Reading a nanobody interface on a DUF2795 protein

The starting design is a 125-residue nanobody, modelled against a DUF2795 domain-containing protein from Pararobbsia. Every structure and outcome here comes from structure prediction and has not been checked by experiment.

Target sequence, possibly one domain of the protein: MSDHRDKRASRPAHSSASRGTRLPNPIEVQKALGGLAYPASKRALVECARARGAKHEIVSTLDQLPDGDYVGPAAISRAMGKLWH

Starting design: DVQLVESGGGSVQAGGSLRLSCAASGKTYIIHAMGWFRQAPGKEREGVAAGMVNSDLTYYADSVKGRFTVSLDNAENTVYLQMNSLKPEDTALYYCAADAFEGLVTIDRAWYDYWGQGTQVTVSS

This is the structural model for those sequences.
């Protein structure tokens, strides 16, 4: 009886920003995060990318990642890939 | 292919403690993080605490830091939530969740694939 209104099992996918929402070049992301100590929070990722002069698209994509702690670059790459779901 | 069963809920007075447990079964080798979420009537389900499998990394909602502790027993595929200094606003249905996503510990529900049925926690003033 309540099937139409039970949405607890679904979460909205991240909405792509309409401009510059393509996945950034992985090499550029790797460079943007060079020297970062892991594990790292989302805030640390964004701050590192800004300090290294990363393109706006890279900083914006990192800022869309879930809050949490990341163990290394591979986890960041996988998280960015999942944002497209 | 992964089943989660919560236990340990109940009624306590404000200031009291409870310990929740959640046992995972099935293809548990794909689980990389386990966490706790809660939903009060009329509210959205919100993240409480999570821990990474085979790691000391944890992540907590600000509202529970210092009061709640998440821990994992990797050998038993079980996550626990020790809840101390309970408040009436902690009253909710508490869900266990598991994430197949390696390398991230988060309390963002969108990143959890597997869910339990929930166990009720009621804190009276």
């Amino acid at each position: 009886m309540s099937d139409h209104r039970d949405k607890r099992a679904s979460r909205p996918a991240h909405s792509s920003a309409s401009r510059g929402t393509r996945l950034p070049n992985p090499i550029e992301v790797q460079k943007a995060l060079g020297g970062l100590a892991y594990p790292a929070s989302k805030r640390a990722l964004v701050e590192c990318a800004r300090a290294r002069g990363a393109k706006h698209e890279i900083v914006s994509t990192l800022d869309q990642l879930p809050d949490g702690d990341y163990v290394g670059p591979a986890a960041i790459s996988r998280a960015m890939g999942k944002l497209w779901h | 292919d992964v089943q989660l069963v919560e236990s340990g809920g109940g009624s306590v007075q404000a200031g009291g403690s409870l310990r929740l447990s959640c046992a995972a079964s099935g293809k548990t080798y794909i689980i990389h993080a386990m966490g706790w979420f809660r939903q009060a009537p009329g509210k959205e389900r919100e993240g409480v605490a999570a821990g990474m499998v085979n790691s000391d990394l944890t992540y907590y909602a600000d509202s529970v830091k210092g009061r709640f502790t998440v821990s994992l027993d990797n050998a038993e595929n079980t996550v626990y939530l020790q809840m101390n200094s309970l408040k009436p606003e902690d009253t909710a249905l508490y869900y266990c969740a598991a994430d197949a996503f390696e390398g991230l510990v988060t309390i963002d529900r969108a990143w959890y694939d597997y869910w339990g049925q929930g166990t009720q926690v009621t804190v009276s003033s």

Numbering runs sequentially along each chain, not by an antibody scheme. The binder's CDR3 lies along a target loop, Pro66 to Val71, and the neighboring helix. Binder Gly103 and Val105 pair backbone to backbone with target Val71 and Asp69, Thr106 hydrogen-bonds to the backbone of target Asp67, and Leu104 rests on target Gly68 and Tyr70. Binder Phe101 and Trp111 cover the helix around Ala79 and Lys82. From CDR2, Met52, Leu57 and Tyr59 meet target Val71, Pro39 and the Asp67–Gly68 stretch, respectively. This design is the first running best.

Candidate 1. Predicted affinity with leucine in place of Tyr59 and alanine in place of Gly103: greatly reduced. The binder's tyrosine lay against target Asp67 and Gly68, and its glycine paired with target Val71, but the variant has no reliable pose. Losing a flat ring or adding a methyl close to the target could each be responsible.

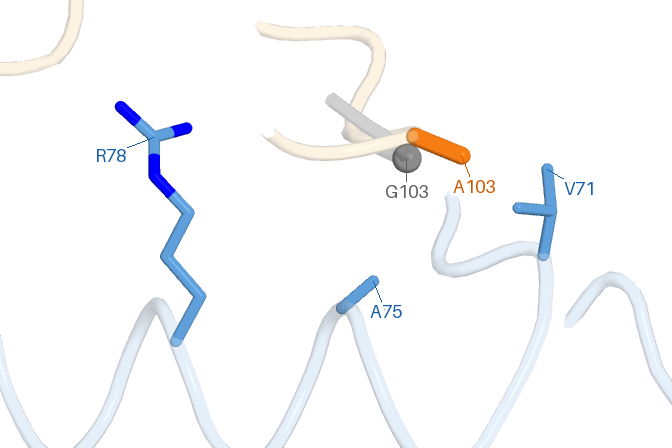
Alanine in place of Gly103 near target Val71, Ala75 and Arg78, with the old side chain gray, the new one orange and the target's residues blue. The close-ups each come from a single predicted structure, whose polar contacts are dashed; some don't hold up in repeat predictions, and the text doesn't count them.

Candidate 2. With valine in place of Phe101 and lysine in place of Leu104, the variant is predicted to bind far less strongly than the running best. Phe101 covered target Arg78, Ala79 and Lys82, and Leu104 sat on the target loop. No convincing pose remains, plausibly because one hydrophobic side chain shrinks while the other becomes charged.

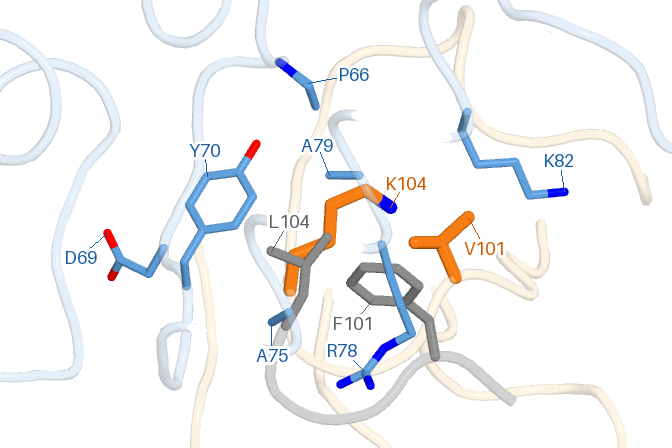
Lysine in place of Leu104 and valine in place of Phe101, with target Tyr70, Arg78, Ala79 and Lys82.

Candidate 3. If you put asparagine in place of Leu57 and proline in place of Leu104, predicted binding goes down sharply. These leucines touched target Pro39 and the Gly68–Tyr70 stretch, and the model now cannot place the binder with confidence. Asparagine is polar and proline constrains the backbone, so either could spoil the fit.

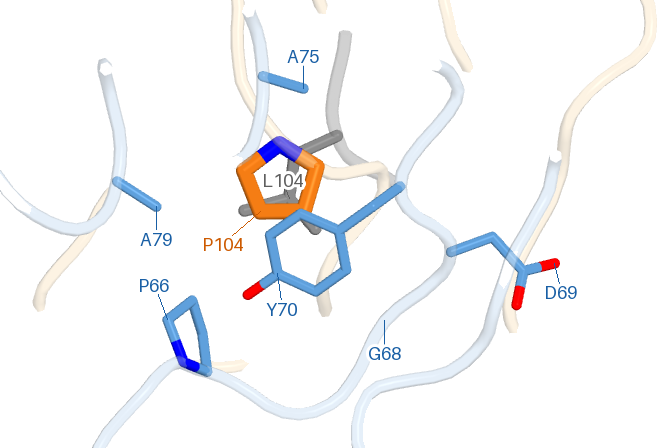
Proline in place of Leu104, near target Pro66, Gly68, Asp69 and Tyr70.

Candidate 4. In silico, phenylalanine in place of Leu104 makes affinity decline steeply relative to the running best. The leucine's seat on target Gly68 and Tyr70 gives way to an uncertain pose. This mutation stands alone and keeps the position hydrophobic, which suggests that shape matters here too.

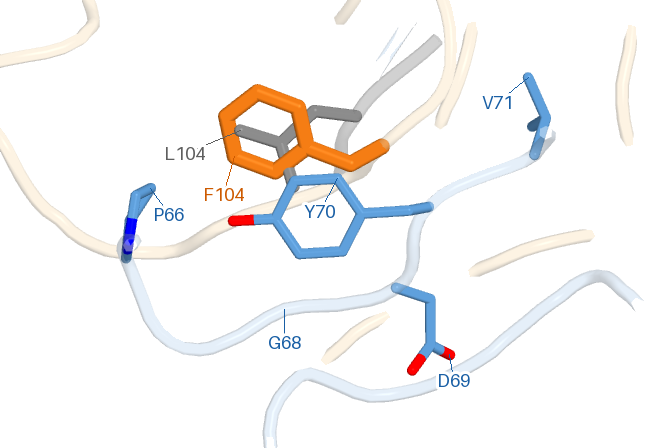
Phenylalanine in place of Leu104, laid onto the earlier pose beside target Gly68 and Tyr70.

Candidate 5. Predicted affinity with serine in place of Ala33 and arginine in place of Tyr59: improved. Where the tyrosine simply lay against the target loop, arginine hydrogen-bonds to the Gly68 backbone and forms a salt bridge with Asp69, a natural match for this acidic stretch. Position 33, in CDR1, has no lasting contact either way. The pose also shifts: binder Asp99 gains a salt bridge to target Lys82, while Glu102 loses its backbone hydrogen bond to target Arg78. Neither mutation can claim the gain alone, and both are carried forward.

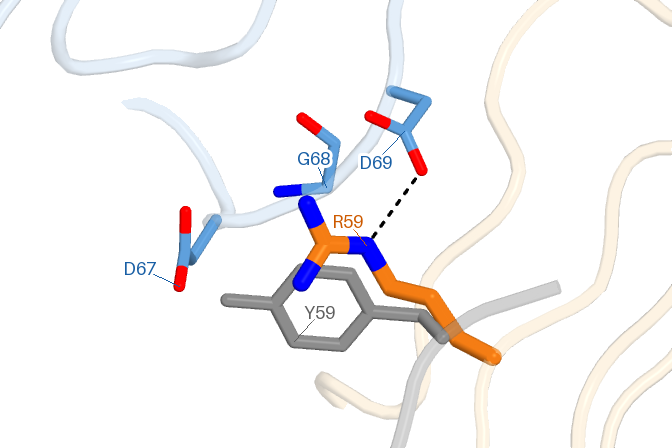
Arginine in place of Tyr59, with target Asp67, Gly68 and Asp69.

Candidate 6. The variant with serine in place of Arg59 and proline in place of Val105 is expected to bind much less strongly than the running best. Both old residues engaged target Asp69, and no trustworthy pose survives. Serine cannot form the salt bridge, and proline lacks the amide hydrogen used in backbone pairing; either loss may matter.

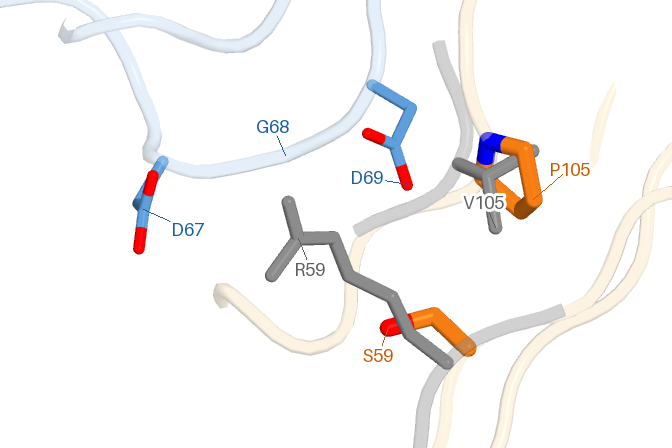
Serine in place of Arg59 and proline in place of Val105, laid onto the earlier pose by target Asp67, Gly68 and Asp69.

Candidate 7. Put lysine in place of Asp99 and asparagine in place of Leu104, and predicted binding drops a long way. Asp99 formed salt bridges with target Arg78 and Lys82, while Leu104 nestled against the target loop. The pose becomes unreliable, perhaps because like charges now face each other, perhaps because asparagine cannot replace leucine's nonpolar surface.

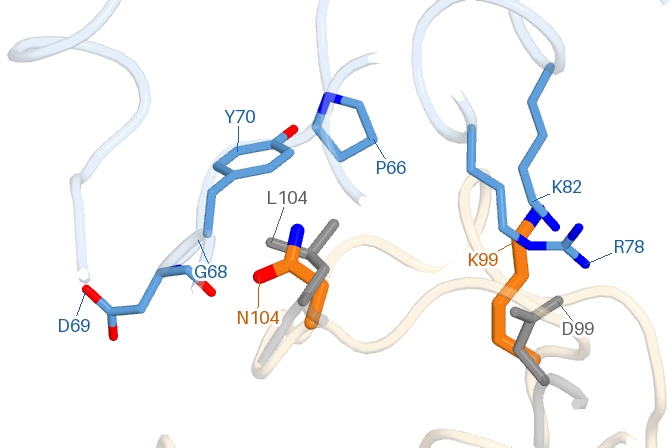
Asparagine in place of Leu104 and lysine in place of Asp99, laid onto the earlier pose near target Tyr70, Arg78 and Lys82.

Candidate 8. With asparagine in place of Thr106 and glutamine in place of Asp113, computed affinity declines relative to the running best. Threonine's hydrogen bond to the target Asp67 backbone becomes a glancing contact. Asp113 paired with target Arg78 and Lys82, whereas neutral glutamine only grazes Lys82. Either lost polar interaction could explain the decline.

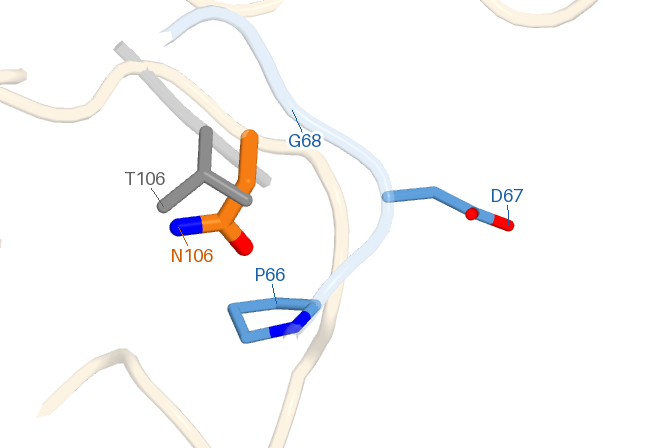
Asparagine in place of Thr106, with target Pro66, Asp67 and Gly68.

Candidate 9. Predicted affinity with valine in place of Leu104 and arginine in place of Thr106: much reduced. The old pair held the target loop by packing and by the hydrogen bond to Asp67; the new pair yields no dependable pose. Valine may be too short, or arginine too long, for this close approach.

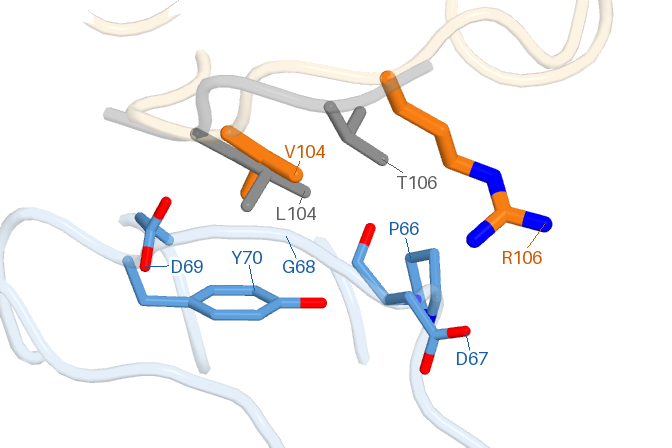
Valine in place of Leu104 and arginine in place of Thr106, along target Pro66 to Tyr70.

Candidate 10. With leucine in place of Val105, the variant is predicted to bind more strongly than the running best. The backbone pairing with target Asp69 is unchanged. Elsewhere, binder Phe101 regains target Ala79, Trp111 regains Pro66 and Leu57 reaches Asp69, although Asp99 loses its bridge to target Lys82. The benefit may therefore lie in how the whole loop settles. Leu105 is carried forward.

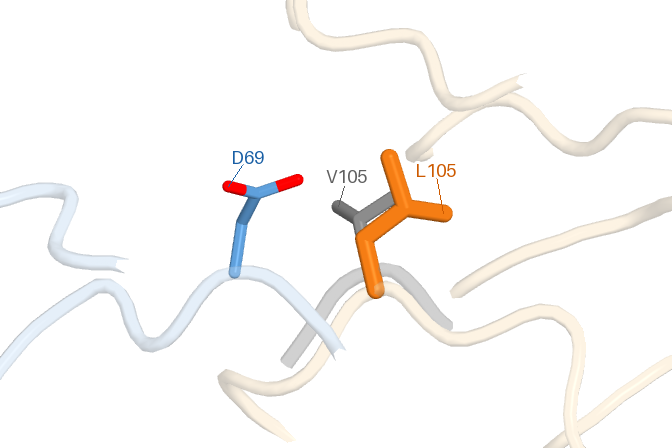
Leucine in place of Val105, beside target Asp69.

Candidate 11. If you put leucine in place of Ala110, predicted binding stays roughly where it is. Neither side chain keeps any contact with the target, so the extra hydrophobic bulk apparently has nothing to work on. Alanine stays.

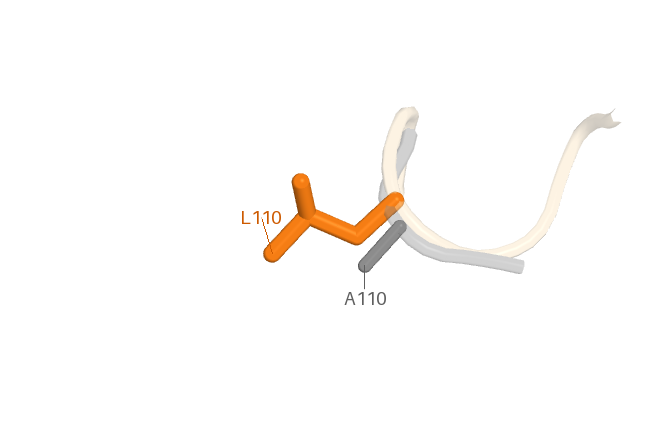
Leucine in place of Ala110, with no target residue close enough to draw.

Candidate 12. In silico, glutamate in place of Leu105 and aspartate in place of Thr106 take affinity far below the running best. These positions hydrogen-bonded to the backbone at target Asp69 and Asp67, and the model now finds no convincing pose. Repulsion is a likely reason, since acids are being brought up to an acidic loop.

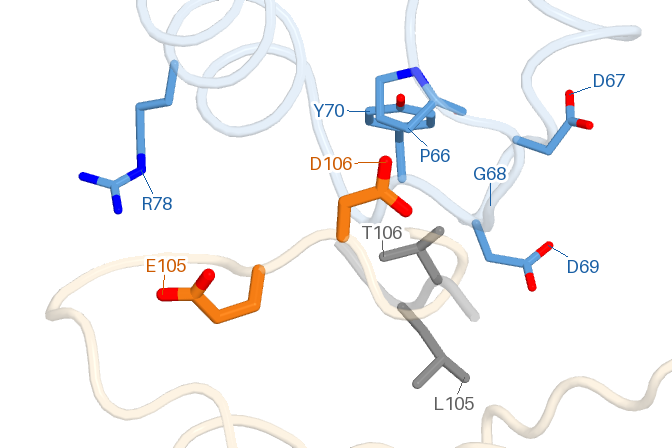
Aspartate in place of Thr106 and glutamate in place of Leu105, laid onto the earlier pose near target Asp67 and Asp69.

Candidate 13. Predicted affinity with lysine in place of Thr58: essentially unchanged. Both residues merely brush target Asp69, and no salt bridge forms. A complementary charge seems to help little unless it is positioned to pair, and threonine stays.

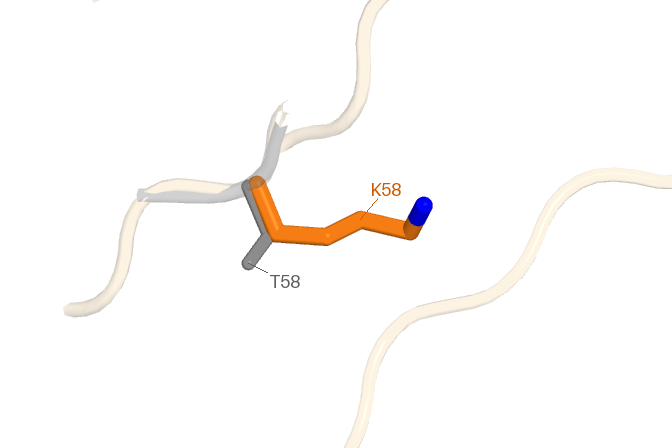
Lysine in place of Thr58, with no target residue near enough to show.

Candidate 14. The variant with tyrosine in place of Asp108 is expected to bind less strongly than the running best. Old and new residues alike only skim target Pro66, so the contacts do not explain the loss.

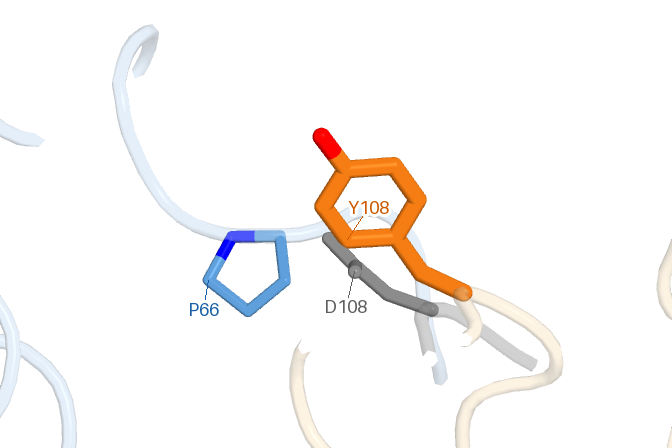
Tyrosine in place of Asp108, near target Pro66.

Candidate 15. Put glycine in place of Leu104 and asparagine in place of Asp108, and predicted binding falls sharply. Leucine filled the space against target Pro66, Gly68 and Tyr70; glycine only grazes Asp69 and Ala75. Asn108 settles onto target Pro66 and binder Asp113 bridges to target Lys82, but these gains do not compensate. The missing leucine is the likelier cause, though it is not isolated here.

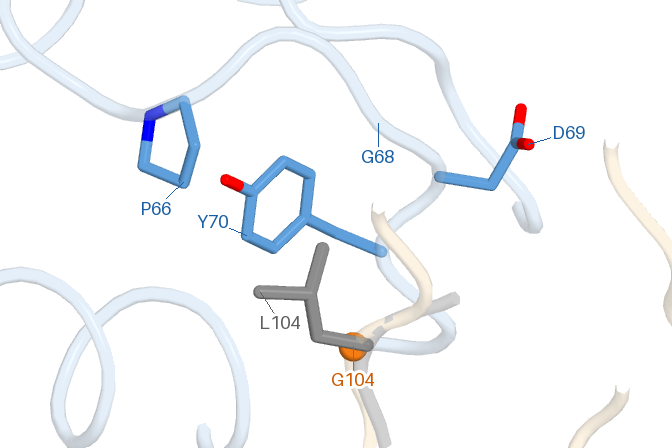
Glycine in place of Leu104, with target Pro66, Gly68, Asp69 and Tyr70.

Candidate 16. With tyrosine in place of Arg59 and serine in place of Asp99, computed affinity improves over the running best. The restored tyrosine lies on target Gly68 and Asp69, trading the salt bridge for ring packing, so that bridge appears dispensable. Asp99 no longer had a steady target contact, and serine has none either. The contacts do not reveal which mutation helps, and both are carried forward.

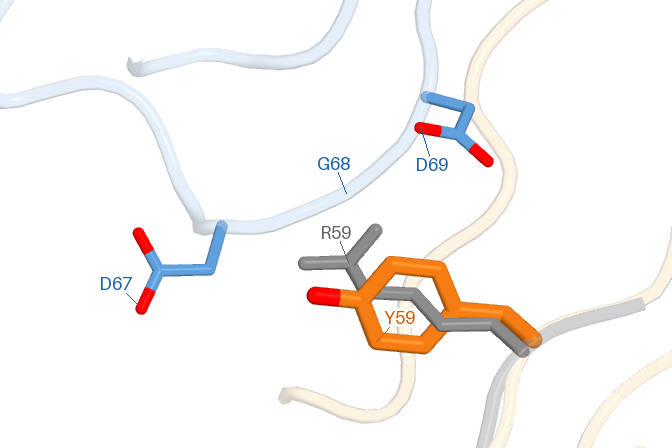
Tyrosine in place of Arg59, with target Asp67, Gly68 and Asp69.

Candidate 17. Predicted affinity with tryptophan in place of Gly103: greatly reduced. The backbone pairing with target Val71 survives, and the ring adds contact with target Ala74, Ala75 and Arg78, but binder Glu102 loses its hydrogen bond to Arg78. More contact is not necessarily a better fit: a side chain here probably wedges against the helix.

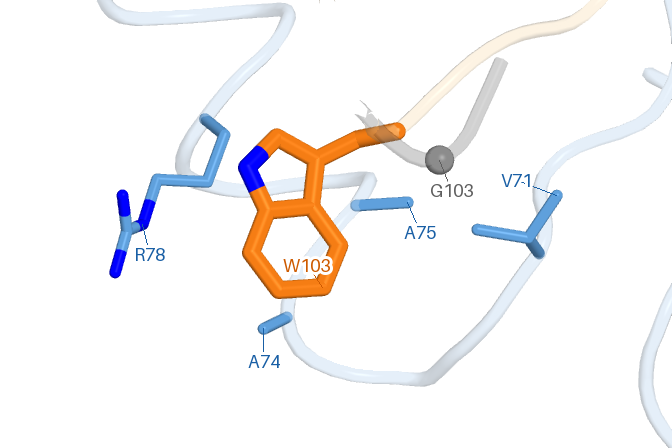
Tryptophan in place of Gly103, with target Val71, Ala74, Ala75 and Arg78.

Candidate 18. With aspartate in place of Phe101 and alanine in place of Gly103, the variant is predicted to bind far less strongly than the running best. Despite its complementary charge, aspartate scarcely reaches target Arg78 and Lys82, and the ring's cover over Ala79 is gone. Alanine keeps the pairing with target Val71 and touches Ala75, and binder Glu102 again loses its bond to Arg78. Lost packing and crowding may both contribute.

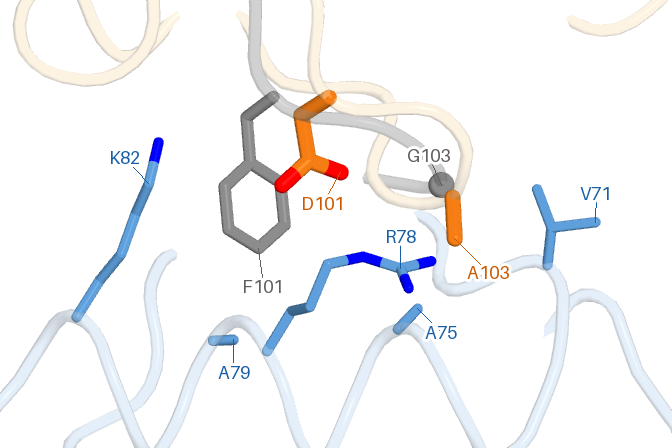
Alanine in place of Gly103 and aspartate in place of Phe101, with target Val71, Ala75, Arg78, Ala79 and Lys82.

The best design overall is candidate 16, with serine in place of Ala33, serine in place of Asp99 and leucine in place of Val105; position 59 is tyrosine once more. Its modelled interface is confident, and it is predicted to bind far more strongly than the start.

Final design: DVQLVESGGGSVQAGGSLRLSCAASGKTYIIHSMGWFRQAPGKEREGVAAGMVNSDLTYYADSVKGRFTVSLDNAENTVYLQMNSLKPEDTALYYCAASAFEGLLTIDRAWYDYWGQGTQVTVSS

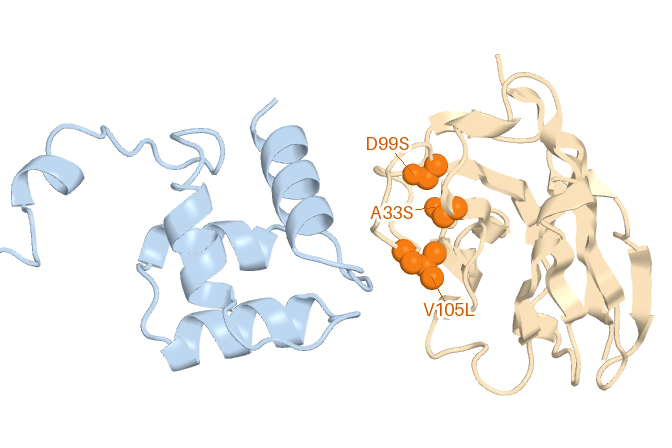
The whole final complex, with the target pale blue, the binder pale orange and the side chains that differ from the start as orange spheres.

What does this target want? The predictions favor a CDR3 that follows the target loop closely, with backbone pairing from binder positions 103 and 105 to Val71 and Asp69. They favor glycine at 103, where space seems scarce, and leucine at 104, where every replacement accompanies a large loss, although only phenylalanine is tested alone. Leucine is preferred to valine at 105, and threonine at 106 supplies the hydrogen bond to target Asp67.

Around this core, the favored design lays binder Phe101 and Trp111 across the target helix, where the long arms of Arg78 and Lys82 offer nonpolar surface beside Ala79. In CDR2, Met52 and Leu57 provide hydrophobic contact with target Val71 and Pro39, and position 59 accommodates tyrosine or arginine, both able to reach the loop. The predictions argue against bulk at 103, a ring at 104 and tyrosine at 108. Less directly, from paired mutations, they also discourage proline or acidic residues in the stretch that follows the target loop, and giving up the ring at 101.